The target was a MafI family immunity protein, with this sequence: MARPCSPPCREIVSMPAAYPSLTRALAEALVDVLWFIDGCEDEQMDPDDAVKVLEGVAYIVSNLSREQRDEFLDLLGTMAREEADPSRRAFLEEFPDDFGLVEDAV

The starting binder was a nanobody (VHH) of 118 residues: QVQLVESGGGMVQPGGSLRLSCAASGFLIRFYNLSWVRRAPGKGPEWVSTINRKNDDINYADSVKGRFTISRDNAKNTLYLQMNSLKPEDTALYYCAAGRRPDGVDHWGQGTQVTVSS

Co-folded model of the target and the binder:
Amino acid sequence: MARPCSPPCREIVSMPAAYPSLTRALAEALVDVLWFIDGCEDEQMDPDDAVKVLEGVAYIVSNLSREQRDEFLDLLGTMAREEADPSRRAFLEEFPDDFGLVEDAV
Amino acid sequence: QVQLVESGGGMVQPGGSLRLSCAASGFLIRFYNLSWVRRAPGKGPEWVSTINRKNDDINYADSVKGRFTISRDNAKNTLYLQMNSLKPEDTALYYCAAGRRPDGVDHWGQGTQVTVSS
């Protein structure tokens, strides 16, 4: 039996209507999309298409300024510390290395 | 520019060990299936080992099972092959390969020579 993509599952929670910031909300959405694509099997998403998207995002984030990269790293760290799902937390923790955010130009 | 560069080859006595490295530049190995392929003198290419992009499907040729271990370090953008209990039959030029599809190769290295002899 082929394993389907693991879409994000969000239970209804009684909480404030808005995220702490627009930046946090967009990062959550971006991570959910990337997590979904990364988790797809070959029969569910063409691997050439999946890699093209993932590398496309990696290219964009590799062009962030130092200050923008540091802000994103702080945000990813906060998201990982607050994440209850072990799989999503691992994806968040590995994200900086996987998407090339930890390389410093010297 | 996209590059895969192998290193760590050399001469070793039978029973010895070597660790091969394959450093990637110009792309991120995290999203690729990675393989080692070897070519002995006068022979065609022989697949050695594969690790898929998610690190959950690792395969070895029967001739190396139990002796070789493939691994990757995505943070260093580097693929490895630990070779133990080396035999003269393992003498070959070892190439690393990266492919987006499990049945294809998009990038090849130039190879590193491994020679196992007394």
């Amino acid at each position: 039996m082929a394993r389907p993509c693991s879409p994000p599952c969000r239970e209804i929670v009684s909480m404030p209507a808005a995220y702490p910031s627009l930046t946090r909300a967009l990062a959550e959405a971006l991570v959910d999309v990337l997590w979904f694509i990364d988790g797809c099997e070959d029969e569910q998403m063409d691997p050439d298409d999946a890699v093209k998207v993932l590398e496309g995002v990696a290219y964009i984030v590799s062009n962030l300024s130092r200050e923008q990269r540091d802000e994103f790293l702080d945000l990813l760290g906060t998201m990982a510390r607050e994440e209850a799902d072990p799989s999503r937390r691992a994806f968040l923790e590995e994200f900086p290395d996987d998407f090339g955010l930890v390389e410093d130009a010297v | 520019q996209v590059q895969l560069v192998e290193s760590g080859g050399g001469m070793v006595q039978p029973g010895g060990s070597l660790r091969l490295s394959c450093a990637a530049s110009g792309f991120l190995i995290r999203f690729y299936n990675l393989s080692w392929v070897r070519r002995a003198p006068g022979k065609g290419p022989e697949w050695v080992s594969t690790i898929n992009r998610k690190n959950d499907d690792i395969n070895y040729a029967d001739s190396v099972k139990g002796r070789f271990t493939i691994s990757r370090d995505n943070a260093k953008n580097t693929l490895y092959l630990q070779m133990n209990s080396l035999k003269p039959e393992d003498t070959a030029l070892y190439y690393c390969a990266a492919g987006r599809r499990p049945d294809g190769v998009d990038h090849w290295g130039q190879g590193t020579q491994v020679t196992v002899s007394s």

The site was largely helical and strongly acidic. Target residues V51, L54 and F99 offered a hydrophobic surface, accompanied by the carboxylates of D38, D46, D48, E55, D97 and D98. The nanobody approached it mainly through its three variable loops, CDR1, CDR2 and CDR3. Residues are numbered sequentially along each chain, without an antibody numbering scheme. All structures and outcomes were computed, and none was confirmed by experiment. Each variant carried one change and was compared with the template, meaning the best design up to that point.

The change Y32W, in CDR1, was predicted to weaken binding. The tyrosine had rested against target V51 and E55 and formed a hydrogen bond to E55. With tryptophan, the nanobody could not be placed reliably on the target. The larger ring, which lacks tyrosine's hydroxyl, may have been unable to combine the same packing with a well-aimed hydrogen bond.

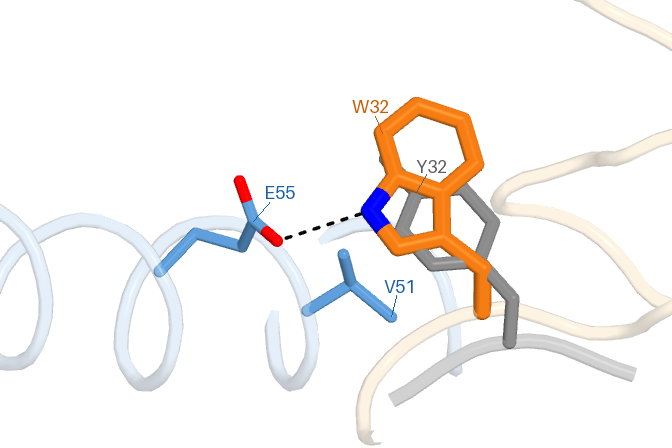
Y32W is shown beside target V51 and E55, with the old side chain in gray, the new one in orange and target residues in blue. Dashes in these pictures mark polar contacts in a single prediction; the description keeps to bonds found in a majority of the models.

In CDR3, the R101S variant was also predicted to bind more weakly. Arginine had formed salt bridges with target D46 and D48 and lain against D48. The variant's position was uncertain, but a short, neutral serine would be a poor substitute for a long cation beside these carboxylates.

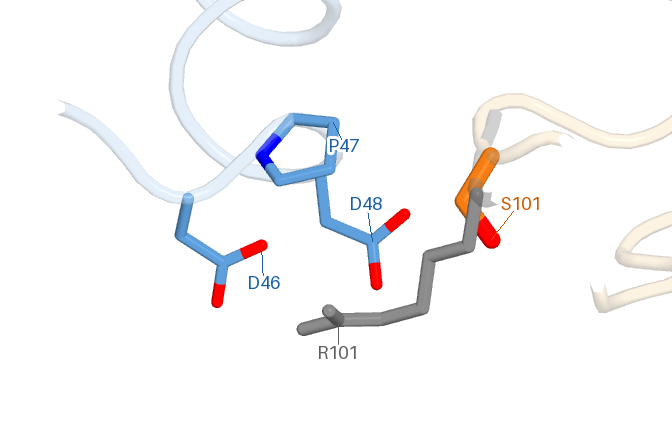
R101S is shown with target D46, P47 and D48.

F31P, in CDR1, lowered the predicted affinity. The phenylalanine ring had covered the hydrophobic surface of target V51, L54 and F99. No dependable complex emerged with proline, which offers much less nonpolar area and might also have altered the loop's backbone.

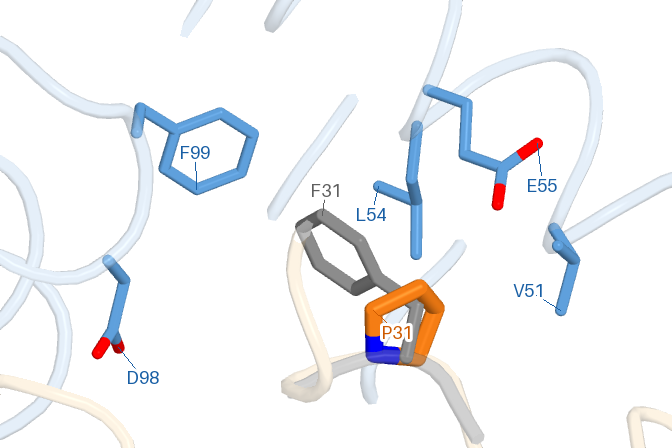
F31P is shown with target V51, L54, E55, D98 and F99.

The CDR2 variant R53I was predicted to bind more weakly. Arginine had engaged target D38 through both a salt bridge and a hydrogen bond to its backbone. An isoleucine side chain can supply neither, a likely reason for the decline, although the variant's own contacts could not be established.

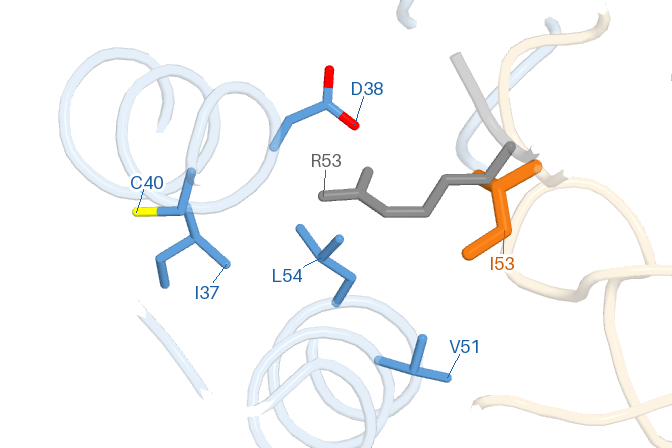
R53I is shown with target I37, D38 and C40 among the surrounding residues.

Back in CDR1, R30N weakened the modelled binding. The arginine had paired with target D38 and D98 and leaned on D98. Asparagine left the binding geometry unresolved, and it presumably lacked the reach and charge to span those acids. The starting design remained the template.

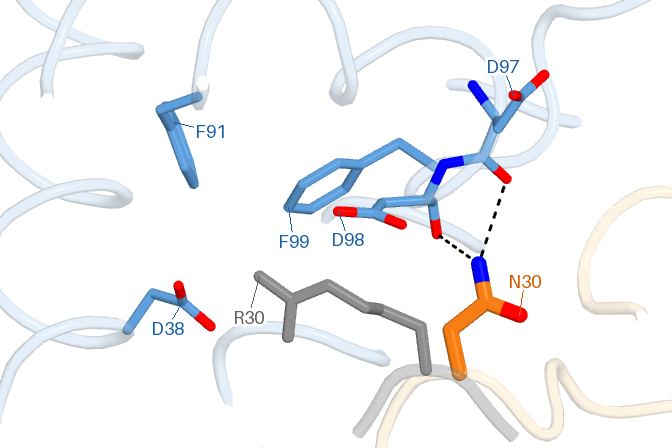
R30N is shown with target D38, F91, D97, D98 and F99.

The CDR3 variant R100V was predicted to bind more tightly. Arginine had made a salt bridge with target D48 and touched V51. Valine gave up the salt bridge and settled against target P47, D48 and V51, while the neighboring binder residue R101 stopped packing against D48 but kept its salt bridges. A compact hydrophobic group apparently suited this spot better than a charge, even on so acidic a target. This variant became the template.

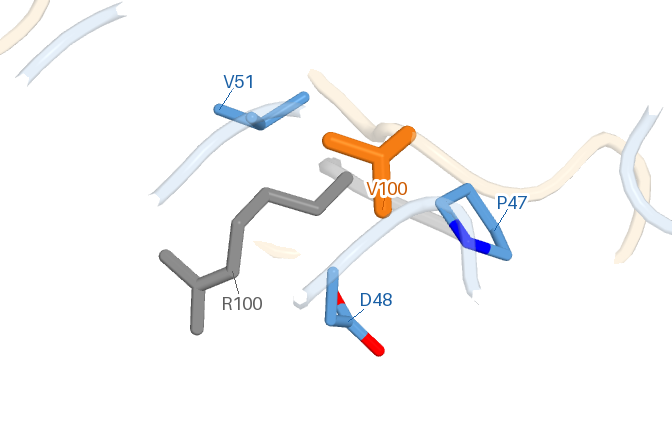
R100V is shown with target P47, D48 and V51.

On the new template, R101I was predicted to weaken binding. Arginine had paired with target D46 and D48 and rested on P47, whereas isoleucine only grazed P47 and D48. Binder V100 also lost its packing against target D48. Taken with the serine variant, this suggested that position 101 needed a positive charge, for which hydrophobic bulk was no replacement.

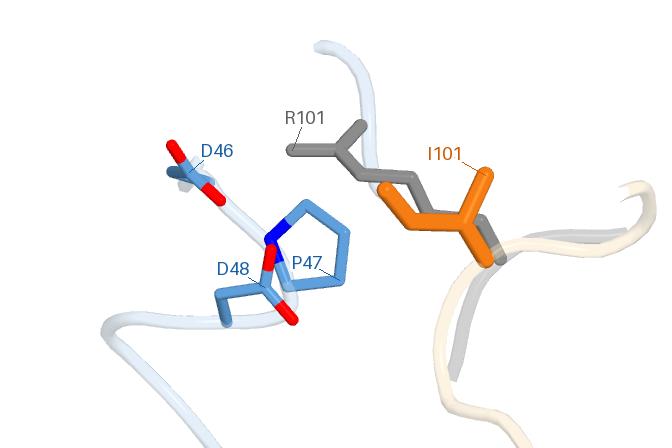
R101I is shown with target D46, P47 and D48.

The K54F variant, in CDR2, was expected to bind more weakly. In this template the lysine made only glancing contact with target D38, and phenylalanine did the same, so the local contacts explained little. Elsewhere, binder F31 lost its packing against target V51. That shift, or the removal of a positive charge near an acidic surface, may have been responsible.

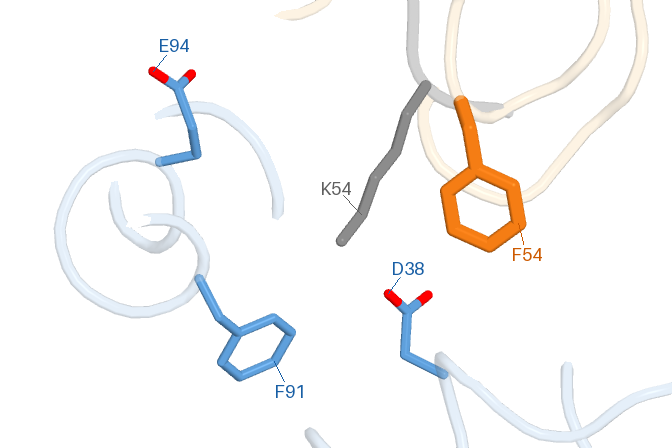
K54F is shown with target D38, F91 and E94.

V100P reduced the computed affinity. Proline met the same target residues as valine, namely P47, D48 and V51, but binder F31 again slipped away from target V51. Proline restricts the backbone, and its effect on CDR3 may have spread to CDR1, since both loops leaned on that target valine.

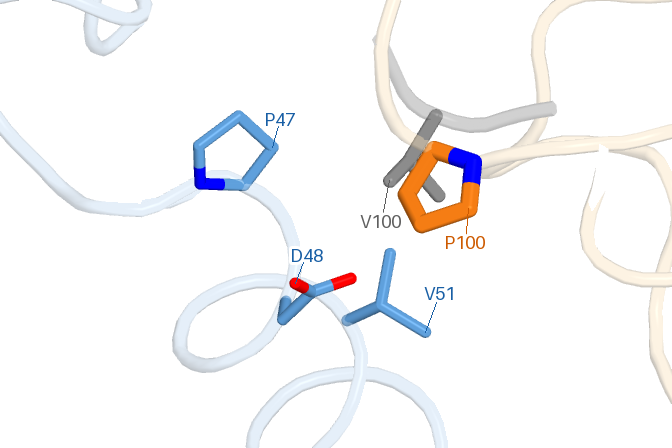
V100P is shown with target P47, D48 and V51.

The F31Y variant was predicted to bind far more weakly. It added only a hydroxyl to the ring that had lain on target V51, L54 and F99, yet no trustworthy arrangement of the complex was found. A hydroxyl needs room and is costly to bury without a hydrogen-bonding partner, so either crowding or polarity could have accounted for the loss.

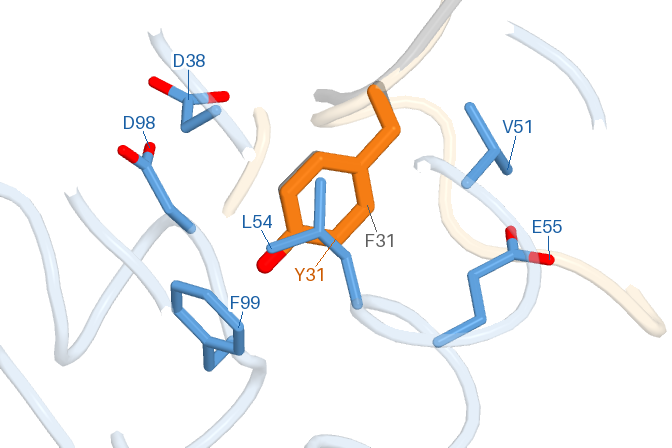
F31Y is laid onto the template's pose, with target D38, V51, L54, E55, D98 and F99.

R101K left the predicted binding about the same. Lysine retained arginine's contact with target P47 and its salt bridge to D48, though not the one to D46. Because serine and isoleucine had both fared worse, a cation able to reach target D48 seemed to be the main requirement. The template kept R101.

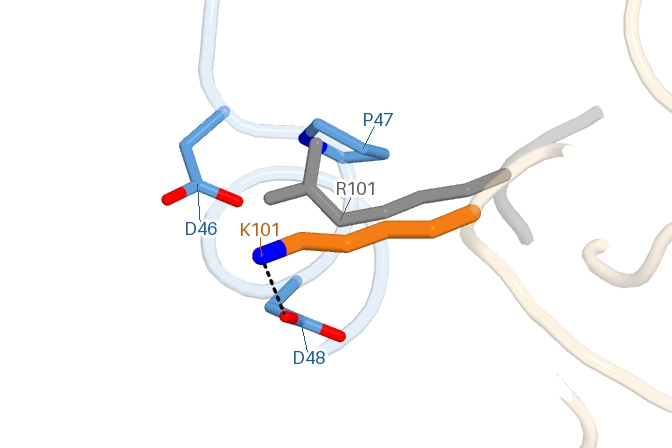
R101K is shown with target D46, P47 and D48.

The charge reversal R53E gave a variant predicted to bind more weakly. In this template, arginine donated a hydrogen bond to the backbone of target D38, while glutamate held no lasting contact. Like isoleucine, its side chain could not donate that bond, and the nearby acids may have repelled it as well.

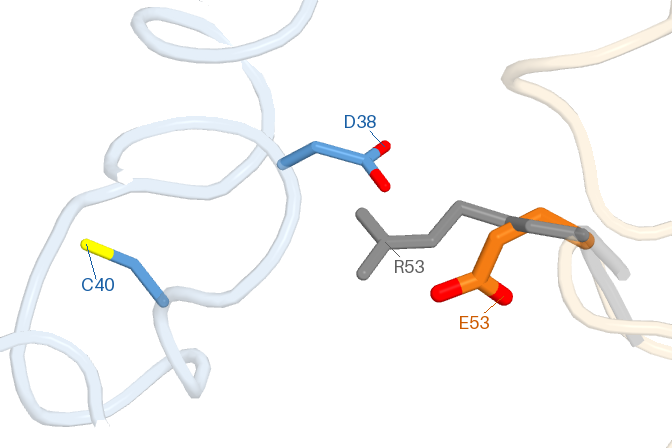
R53E is shown with target D38 and C40.

D106G, in CDR3, lowered the predicted affinity. The aspartate had sat close to the like charge of target D48, and glycine made no persistent contact. Removing a repulsion would ordinarily help, so the contacts did not explain the result. The aspartate may have supported the loop's shape, or glycine may have made it too flexible.

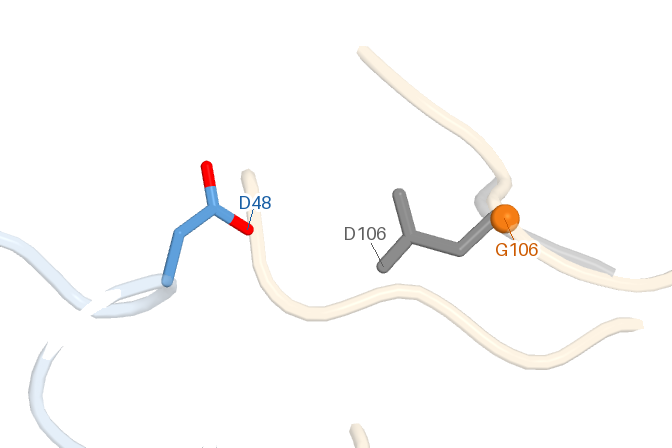
D106G is shown with target D48.

With F31N, the nanobody was predicted to bind far more weakly. A small polar amide replaced the ring that had covered target V51, L54 and F99, and the variant had no well-defined placement. Asparagine was probably a poor match for that surface in both size and chemistry.

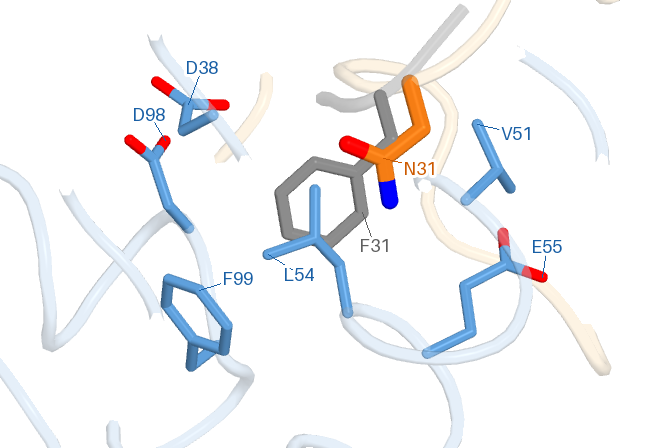
F31N is shown with target D38, V51, L54, E55, D98 and F99.

The CDR3 change P102Q made no appreciable difference to the modelled binding. Proline had merely brushed target D42, and glutamine found no stable partner, consistent with a position at the edge of the interface. The change was not carried forward.

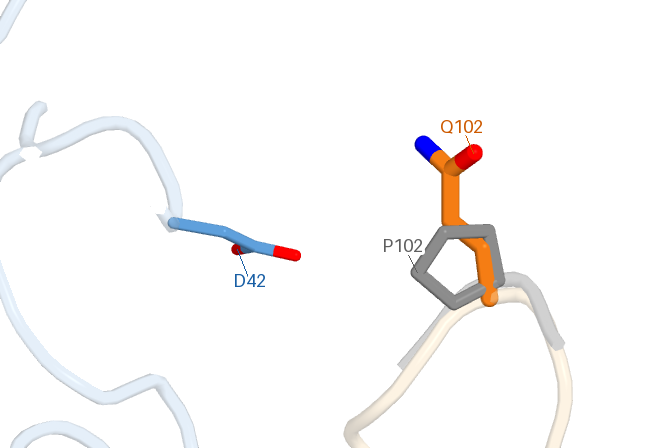
P102Q is shown with target D42.

The R30L variant was predicted to bind far more weakly. Leucine could not reproduce arginine's salt bridges to target D38 and D98, and the resulting complex was too uncertain to interpret. With both a polar and a hydrophobic neutral residue falling short, arginine's charge and length appeared to matter here.

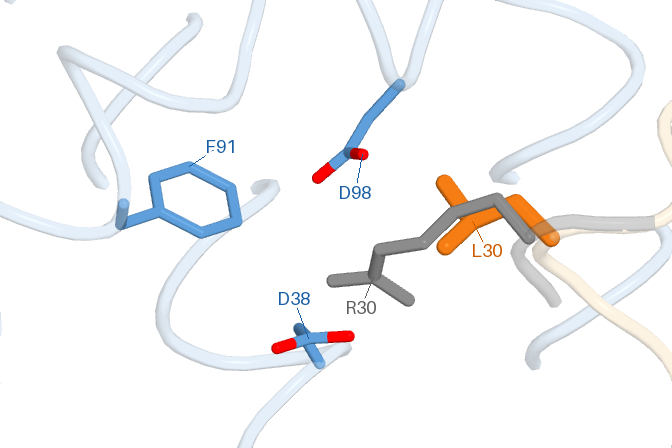
R30L is shown with target D38, F91 and D98.

Nearby in CDR1, the L28F variant was predicted to bind far more tightly. Leucine had rested on target F99, whereas phenylalanine lay against A58, Y59 and S62 in a helical stretch of the target. The hydrogen bond from the backbone of binder residue 28 to target E55 was preserved. The larger, flat ring probably helped by covering surface that leucine had left unused. This variant, which also carried R100V, became the template.

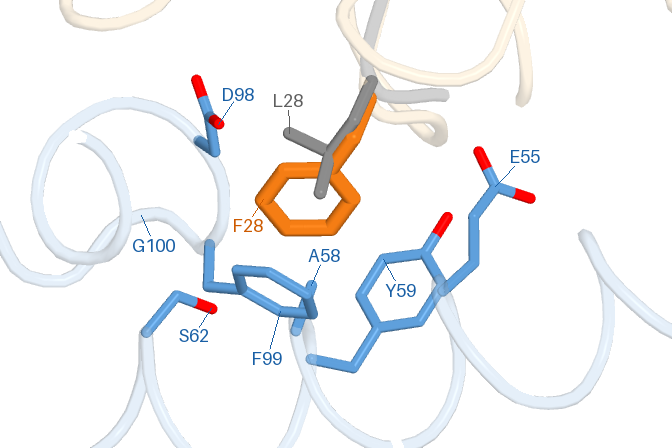
L28F is shown with target E55, A58, Y59, S62 and F99 among the surrounding residues.

F31M sharply reduced the predicted affinity. Methionine touched the same target residues as phenylalanine did in this template: V51, L54, E55 and F99. The surroundings shifted, however. Binder F28 gained contact with target G100 and V106 but lost its packing on S62 and its backbone hydrogen bond to E55, and binder framework residue N74 no longer rested on target D97. A flexible chain could reach the same partners, but it apparently could not seat the nanobody as the rigid ring did.

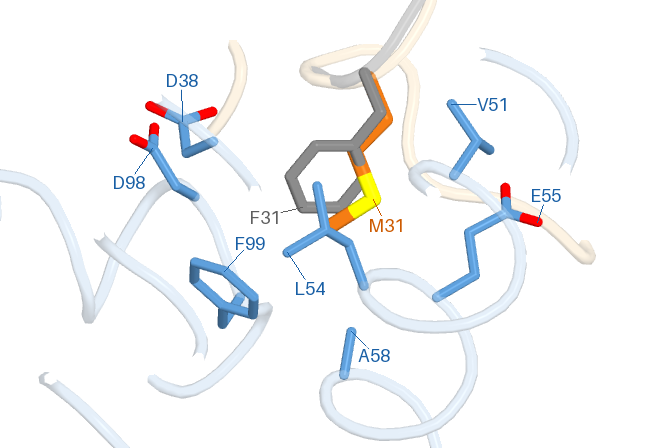
F31M is shown with target V51, L54, E55 and F99 among the surrounding residues.

The CDR2 variant D56G was predicted to bind more tightly. Neither aspartate nor glycine kept any contact with the target, so the interface offered no direct explanation. Removing a negative charge may have eased long-range repulsion from the acidic site, or glycine may have let the loop adopt a more favorable shape. The change was kept.

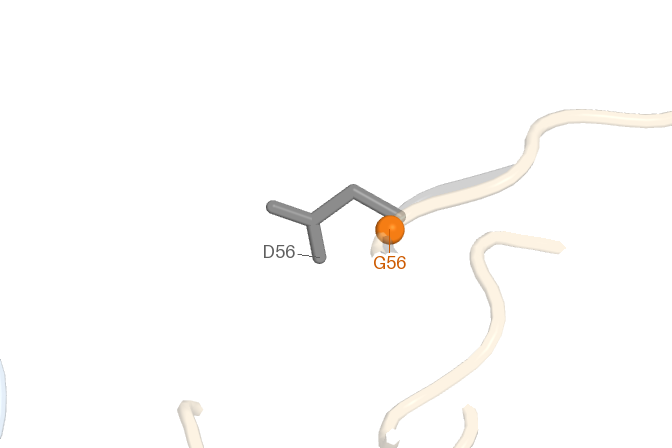
D56G is shown alone, with no target residue close enough to be drawn.

The best design of the series combined L28F, D56G and R100V and had this sequence: QVQLVESGGGMVQPGGSLRLSCAASGFFIRFYNLSWVRRAPGKGPEWVSTINRKNGDINYADSVKGRFTISRDNAKNTLYLQMNSLKPEDTALYYCAAGVRPDGVDHWGQGTQVTVSS

It was predicted to bind far more tightly than the starting nanobody, and its interface was modelled with confidence.

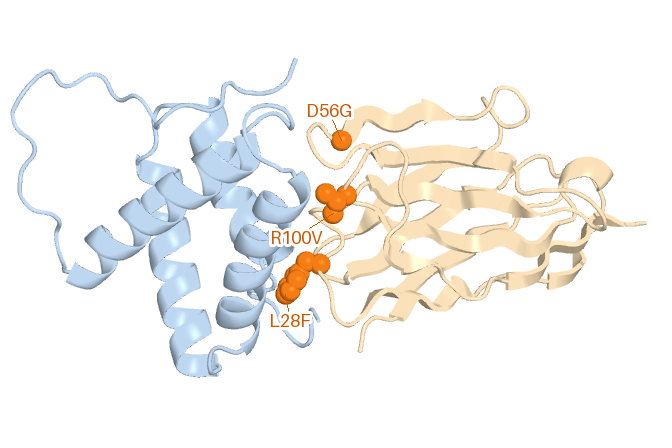
The whole final complex is shown with the target in pale blue, the binder in pale orange and the side chains that differ from the start as orange spheres.

Overall, the predictions favored a binder that laid aromatic CDR1 side chains across the target's helical surface. Position 31 called for phenylalanine against target V51, L54, E55 and F99, and even tyrosine and methionine were costly substitutes. Position 28 did much better with phenylalanine, reaching target A58, Y59 and S62, than with leucine. Position 32 preferred tyrosine, hydrogen-bonded to target E55, to tryptophan. In CDR3, a compact valine at position 100 suited target P47 and V51.

Around this core, the predictions favored long, positively charged side chains: arginine at binder position 30 for target D38 and D98, arginine or lysine at 101 for target D48, and R53 and K54 in CDR2. In the final model, binder R53 paired with target D42, and binder K54 formed hydrogen bonds to the backbone of target D38 and C40. The framework also contributed, with binder N74 and A75 resting on target D97, though neither was varied.

The changes to avoid, by the same predictions, were neutral or acidic replacements for those cations, proline at binder position 31 or 100, and glycine at 106. Net charge alone was an unreliable guide, since replacing aspartate with glycine helped at position 56 and hurt at 106. The favored design placed positive charge where it could reach the target's carboxylates or backbone, and closely fitting nonpolar side chains over the hydrophobic surface.